# Mutating a minibinder against an Amblyomma IRF repeat protein

The starting design is a 68-residue helical minibinder, and its target is an IRF tryptophan pentad repeat domain-containing protein from Amblyomma.

Target: MPRRFTGKLCRYLFDHLERATFGERLRWVDRAAGVFQILWKHGNVSSSTPEEDYAVFVEWHNFKNRRGKKCDPSVAKQRFRAAMDKMKLSILTRWKNQPLEKNFQFRKFPEDDLGQL

Starting binder: NEDDGGEGNPIFNEMLRLMLQAMRRAKRKGRDDILDQVYAIQQNYSTDEAGIREAIRSYRRLLAILAQ

In silico complex, binder last:
Amino acid sequence: MPRRFTGKLCRYLFDHLERATFGERLRWVDRAAGVFQILWKHGNVSSSTPEEDYAVFVEWHNFKNRRGKKCDPSVAKQRFRAAMDKMKLSILTRWKNQPLEKNFQFRKFPEDDLGQL
Amino acid sequence: NEDDGGEGNPIFNEMLRLMLQAMRRAKRKGRDDILDQVYAIQQNYSTDEAGIREAIRSYRRLLAILAQ
């Protein structure tokens, strides 16, 4: 049964959360509530940043721009942040006493999309 | 479009251009102190128009320092 989300980003996130495509870098924390974690490293950690740490953002860019030019991973990350904020994927500072792992954000799907989970 | 991540927003695009310029020049000049400030702006700017404009001002200030 096709699921309807308010935009392509929420559909992208849901599909990859369900498939565990990015492992711990993008996974459900509370699927019923629409709460997930996403890796969000700050630029002052180790100089050797694995390509996988940007894959969520880069794959979103590639999904939107199949024929387009590749973009810098830092740009892909900032565009992804702007897209998440615009889609009202709210940042949570905590969830049900679960610890926030280093370099992760909790985000929550908007209420309008919860019926699709 | 509402989920394009600001691709049609010229001030957001300008902010990203300045961010890359500041980051690349700071790395080229070995200015880790400036690079840390670029990373702090990346992490902390608000994604509304006022926040984007504030980030632009900050990146321009860093680029001016790097031009000395």

The binder's first helix lays F12, L16, M19 and L20 along target residues D72 to A82. Its second helix and the following loop reach target H42, G43, Q78, R81 and D85, while its acidic N-terminal loop lies near target K8, K64 and K86.

All structures and binding changes here are computed, with nothing measured in the lab. Each mutant is compared with the parent, the best design up to that point.

## 1. N1→D

Binder N1 makes a backbone hydrogen bond with target K86. Aspartate is predicted to leave binding about the same, and the parent stays. D1 has no lasting target contact, so the original bond probably contributes little.

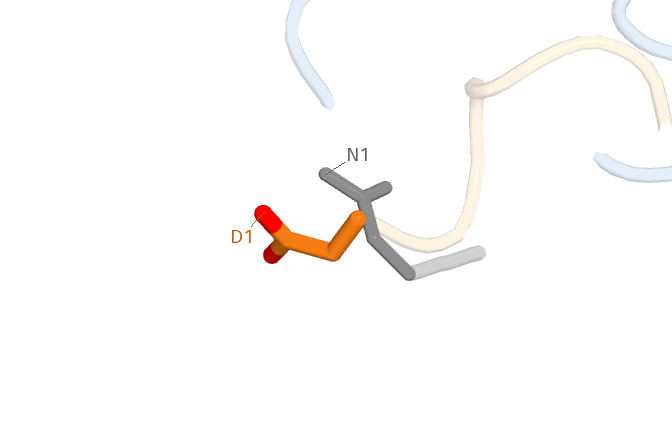
Close-up of N1→D, with old side chains gray, new ones orange and target residues blue, though none is near enough to draw here. Here and below, any dashes link polar atoms that lie close in one sampled model; the text goes by what most predictions agree on, which may be fewer bonds.

## 2. E7→F

Binder E7 forms a salt bridge with target K64 and rests against target R79. The mutation is computed to be neutral and is not kept. F7 still meets R79, and binder G5 gains a backbone hydrogen bond there. The salt bridge seems dispensable, as exposed ones often are.

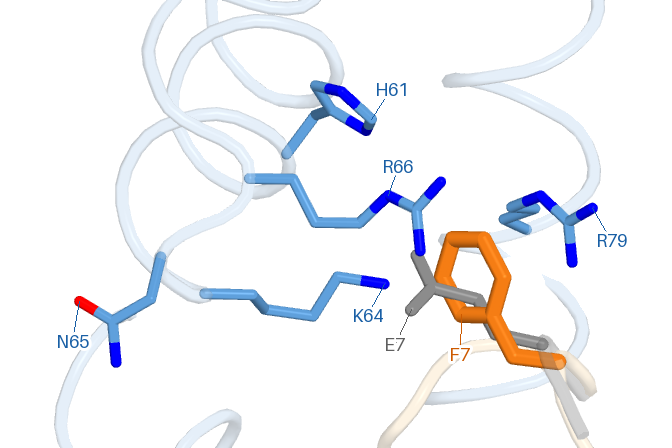
E7→F beside target K64, N65 and R79.

## 3. G5→E/E7→D

Binder G5 only grazes target R79, A82 and A83, while E7 pairs with target K64. Expected affinity hardly moves, so the parent stands. E5 takes over the K64 salt bridge and D7 pairs with target R79, apparently rearranging the charges for no net gain.

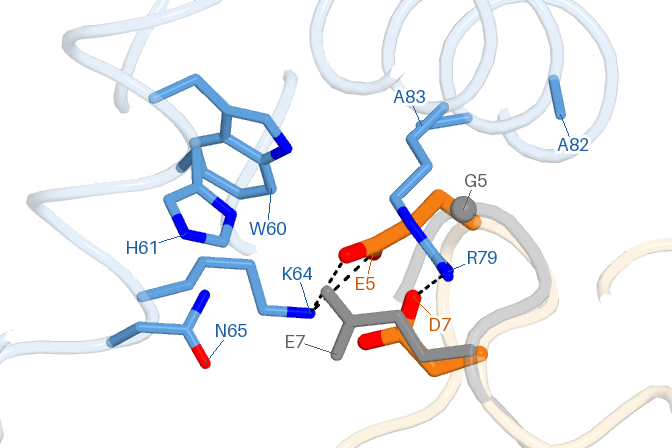
G5→E/E7→D near target K64, R79 and A83.

## 4. D3→S/Q42→I

Binder D3 hydrogen-bonds to the backbone of target K8 and L9 and touches K8 and M87. Binder Q42 lies against target Q78 and makes a backbone hydrogen bond with target R81. This mutant is expected to be a much weaker binder and is dropped. It cannot be placed reliably on the target, and neither mutation can be singled out.

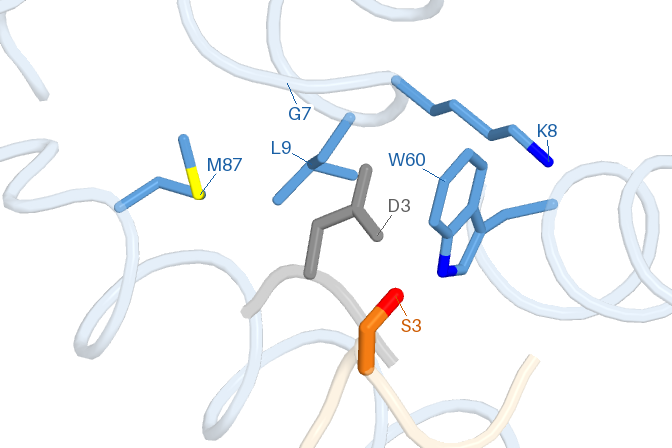
D3→S laid onto the parent's pose, near target K8, L9 and M87.

## 5. Q43→D

Binder Q43 touches and hydrogen-bonds to target H42, and has a backbone hydrogen bond with target R81. Aspartate is predicted to improve binding, and this becomes the parent. D43 keeps the H42 contacts but not the R81 bond, while binder Y39 gains a hydrogen bond to target N44. A short carboxylate may suit the histidine and its basic surroundings better than an amide does.

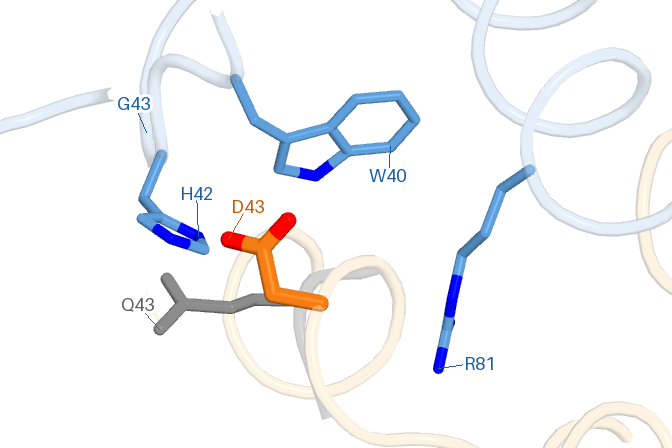
Q43→D with target W40, H42, G43 and R81.

## 6. Y45→Q

In the parent, binder Y45 hydrogen-bonds to target Q78, leans on target R81 and shares a backbone hydrogen bond with it. No real change in affinity is predicted, and the parent is retained. Q45 preserves the hydrogen bonding without the packing, suggesting that the ring is optional.

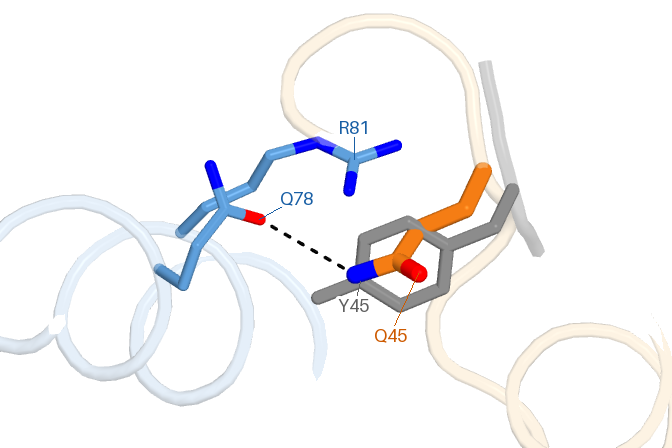
Y45→Q next to target Q78 and R81.

## 7. A40→D

Binder A40 has no persistent contact with the target. The mutation is expected to enhance affinity and is carried forward. D40 hydrogen-bonds to target H42, binder Y39 now touches that histidine, and binder D43 bonds to target W40. Another acid facing this loop plausibly strengthens the polar network, although Y39 loses its bond to target N44.

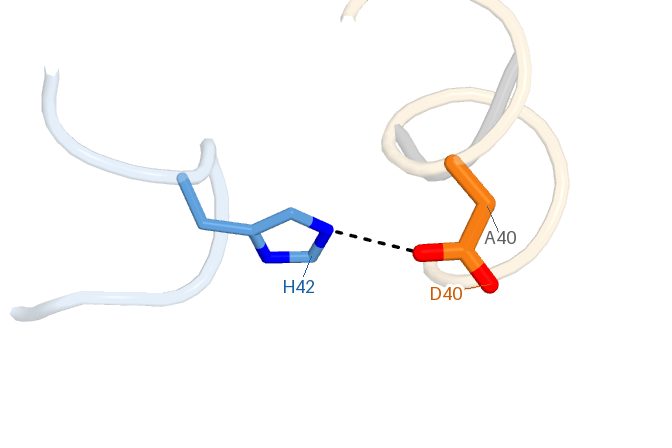
A40→D beside target H42.

## 8. Y39→E

Binder Y39 lies across target H42, G43 and N44. Glutamate is computed to be strongly unfavorable, so tyrosine stays. E39 hydrogen-bonds to N44, including its backbone, but leaves H42. That loss, or charge crowding beside binder D40 and D43, may outweigh the new bonds.

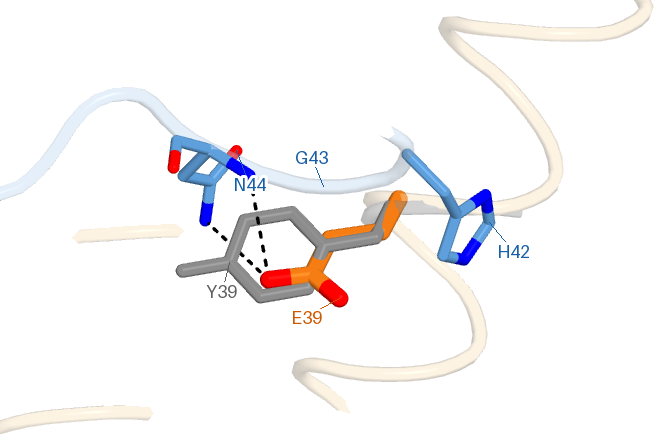
Y39→E against target H42, G43 and N44.

## 9. Y39→L

The same binder tyrosine, spanning target H42 to N44, now becomes leucine. This is predicted to impair binding and is set aside. L39 also leaves H42, and binder D43 loses its bond to target W40, while binder D32, L35 and D36 meet target V45. The helix may be sitting less favorably against the loop.

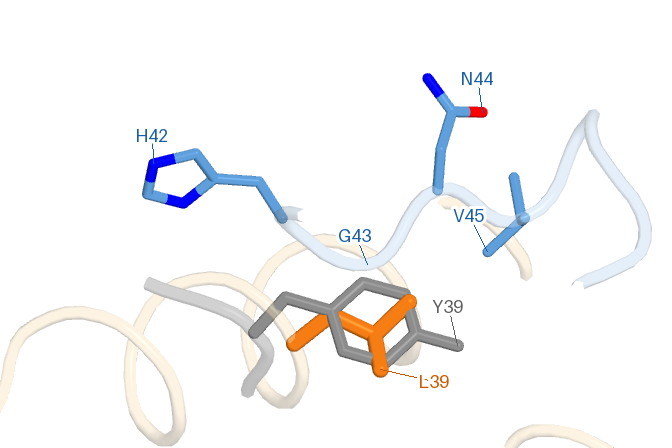
Y39→L with target H42, G43, N44 and V45.

## 10. Q42→S

Binder Q42 rests against target Q78. Serine is expected to bind about as well, leaving the parent unchanged. S42 trades the packing for a backbone hydrogen bond with Q78, so a long side chain seems unnecessary here.

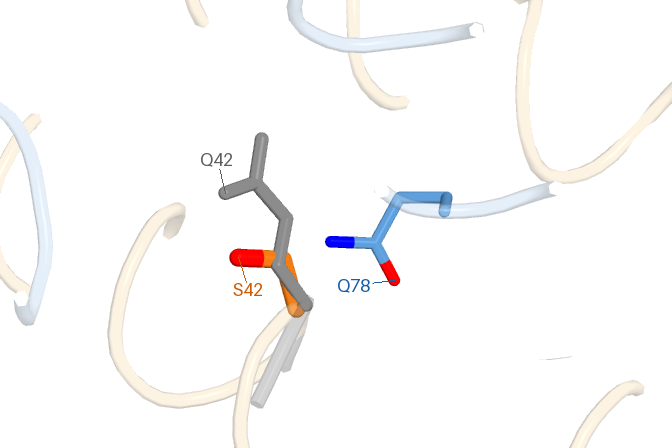
Q42→S beside target Q78.

## 11. L16→Y

Binder L16 nestles against target Q78 and R79. Tyrosine is expected to reduce affinity sharply and is discarded. No trustworthy bound arrangement emerges, so there are no new contacts to inspect. The ring is probably too bulky for a spot that leucine already fills.

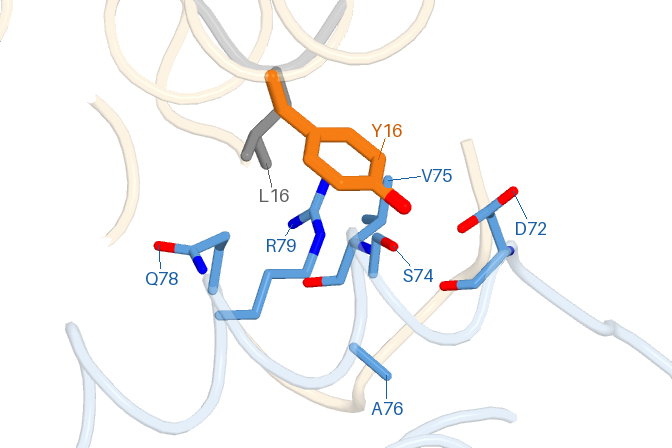
L16→Y laid onto the parent's pose, near target V75, Q78 and R79.

## 12. L20→F

Binder L20 contacts target D72 and V75. The mutant is expected to be a weaker binder, and leucine remains. F20 still reaches D72 but loses V75, suggesting that a flat ring fits the valine less well than a branched aliphatic chain.

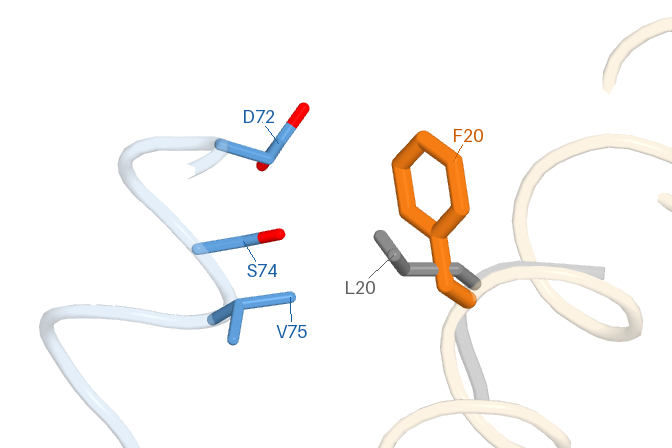
L20→F near target D72, S74 and V75.

## 13. F12→Y

Binder F12 sits against target R79 and A82. Adding a hydroxyl is computed to be unfavorable, so the parent holds. Y12 hydrogen-bonds to the backbone of target Q78 and keeps A82, but comes away from R79. The new bond may pull the ring from a better packing position.

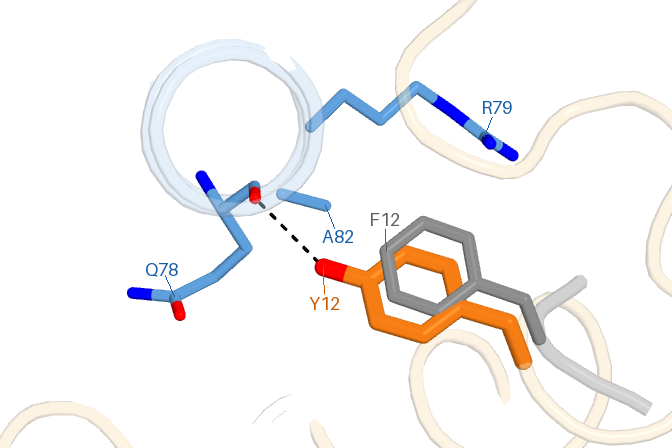
F12→Y with target Q78, R79 and A82.

## 14. G5→A

Binder G5 brushes target R79, A82 and A83. Predicted binding is essentially unchanged, and glycine stays. A5 merely skims target A82 and K86, so its methyl probably buries little surface.

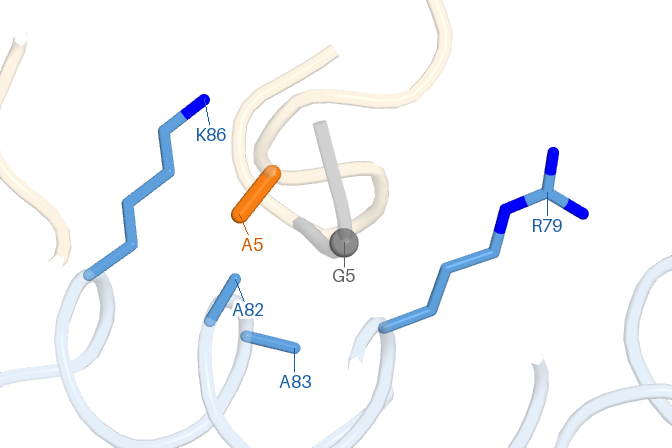
G5→A near target R79, A82, A83 and K86.

## 15. Y39→F/D43→A

Binder Y39 covers target H42 to N44, and binder D43 hydrogen-bonds to target W40. The pair is predicted to impair binding severely and is not adopted. F39 keeps H42 and G43 but loses N44, while A43 has only a backbone hydrogen bond with target R81. Removing polar groups from this loop's surroundings is a plausible cause, but the mutations' shares cannot be separated.

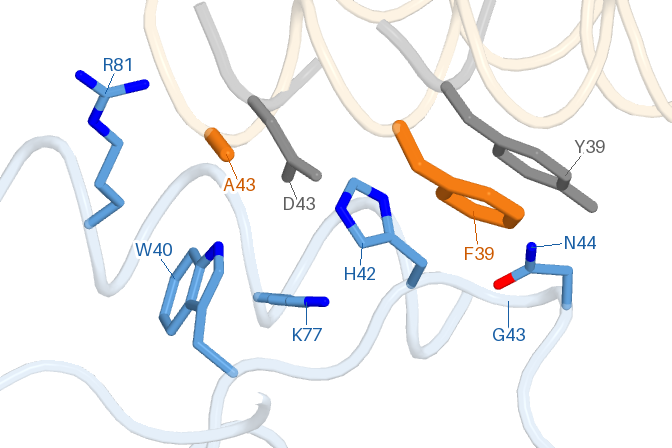
Y39→F/D43→A around target W40, H42, G43, N44 and R81.

## 16. Y39→S/Y45→Q

Binder Y39 lies along target H42 to N44, and binder Y45 has packing and a backbone hydrogen bond with target R81. This mutant is expected to be a stronger binder and becomes the parent.

S39 stays against H42 and G43 and hydrogen-bonds to N44, while Q45 retains the R81 bond. Backbone hydrogen bonds also appear from binder L35 to target N44 and from binder Q42 to target Q78 and R81. A small, neutral side chain may let the helix settle closer. Y45→Q was neutral on an earlier parent, which hints at serine, but Y39→S is never tested alone.

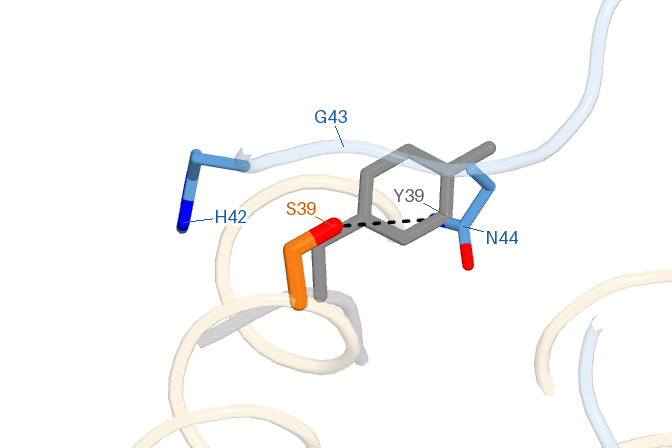
Y39→S against target H42, G43 and N44.

## 17. D36→Q

In the new parent, binder D36 hydrogen-bonds to target H42. Glutamine is expected to reduce affinity and is not retained. Q36 makes the same bond, so the contacts do not explain the drop. The lost negative charge may matter.

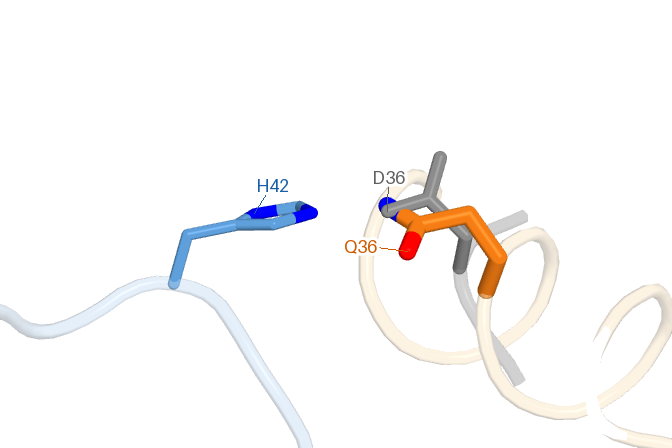
D36→Q beside target H42.

## 18. Q42→T/T47→Y

Binder Q42 touches target Q78 and has backbone hydrogen bonds with Q78 and R81. Binder T47 lies against target A82 and D85, hydrogen-bonding to the latter. The combination is computed to be highly unfavorable, and the parent stays.

T42 loses the Q78 bond, and Y47 leaves D85 for target Q78, R81 and A82. Binder D36 and S39 lose target H42, and binder F12 loses target R79. The whole interface may have shifted, though neither mutation alone can be blamed.

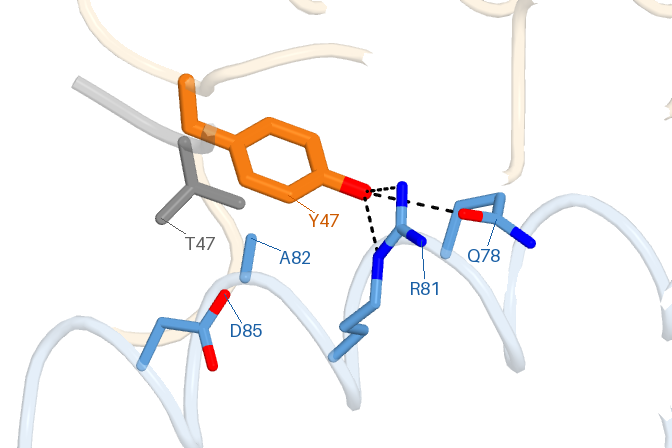
T47→Y with target Q78, R81, A82 and D85.

## The final design and what the target wants

The best design is mutant 16, carrying Y39→S/A40→D/Q43→D/Y45→Q. It is expected to be a much stronger binder than the start, and its interface is modelled with confidence.

Final binder: NEDDGGEGNPIFNEMLRLMLQAMRRAKRKGRDDILDQVSDIQDNQSTDEAGIREAIRSYRRLLAILAQ

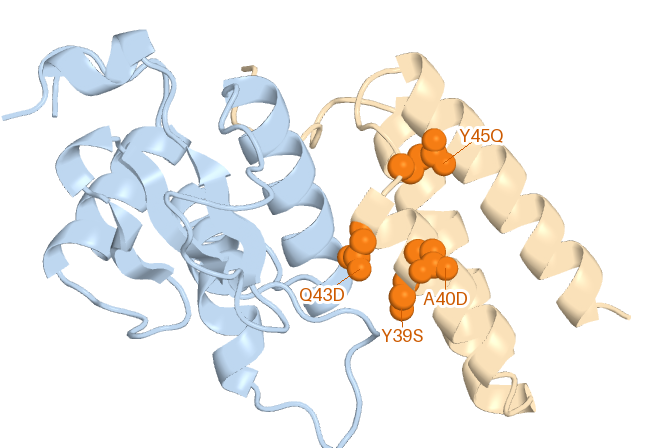
The final complex, with the target pale blue, the binder pale orange and side chains that differ from the start as orange spheres.

Along the target surface from D72 to A82, the predictions favor the original hydrophobic residues: binder F12, L16 and L20. Avoid larger aromatic replacements there. Binder N13 and M19 also contact this surface but are untested.

Facing target W40 to N44, the predictions favor aspartates at binder positions 36, 40 and 43. In the final model D36 bonds to target H42 and D43 to target W40 and H42, while D40 no longer shows a steady contact. At binder position 39 they favor a small, neutral serine, at least alongside Q45, and disfavor glutamate and leucine.

Binder positions 42 and 45 hold target Q78 and R81 largely through backbone bonds, and tolerate serine and glutamine respectively. Binder T47 bonds to target D85 and is prudent to keep. Changes at binder positions 1, 5 and 7 bring no predicted gain, so the better prospects lie in short polar side chains around target H42, with the first helix's packing left intact.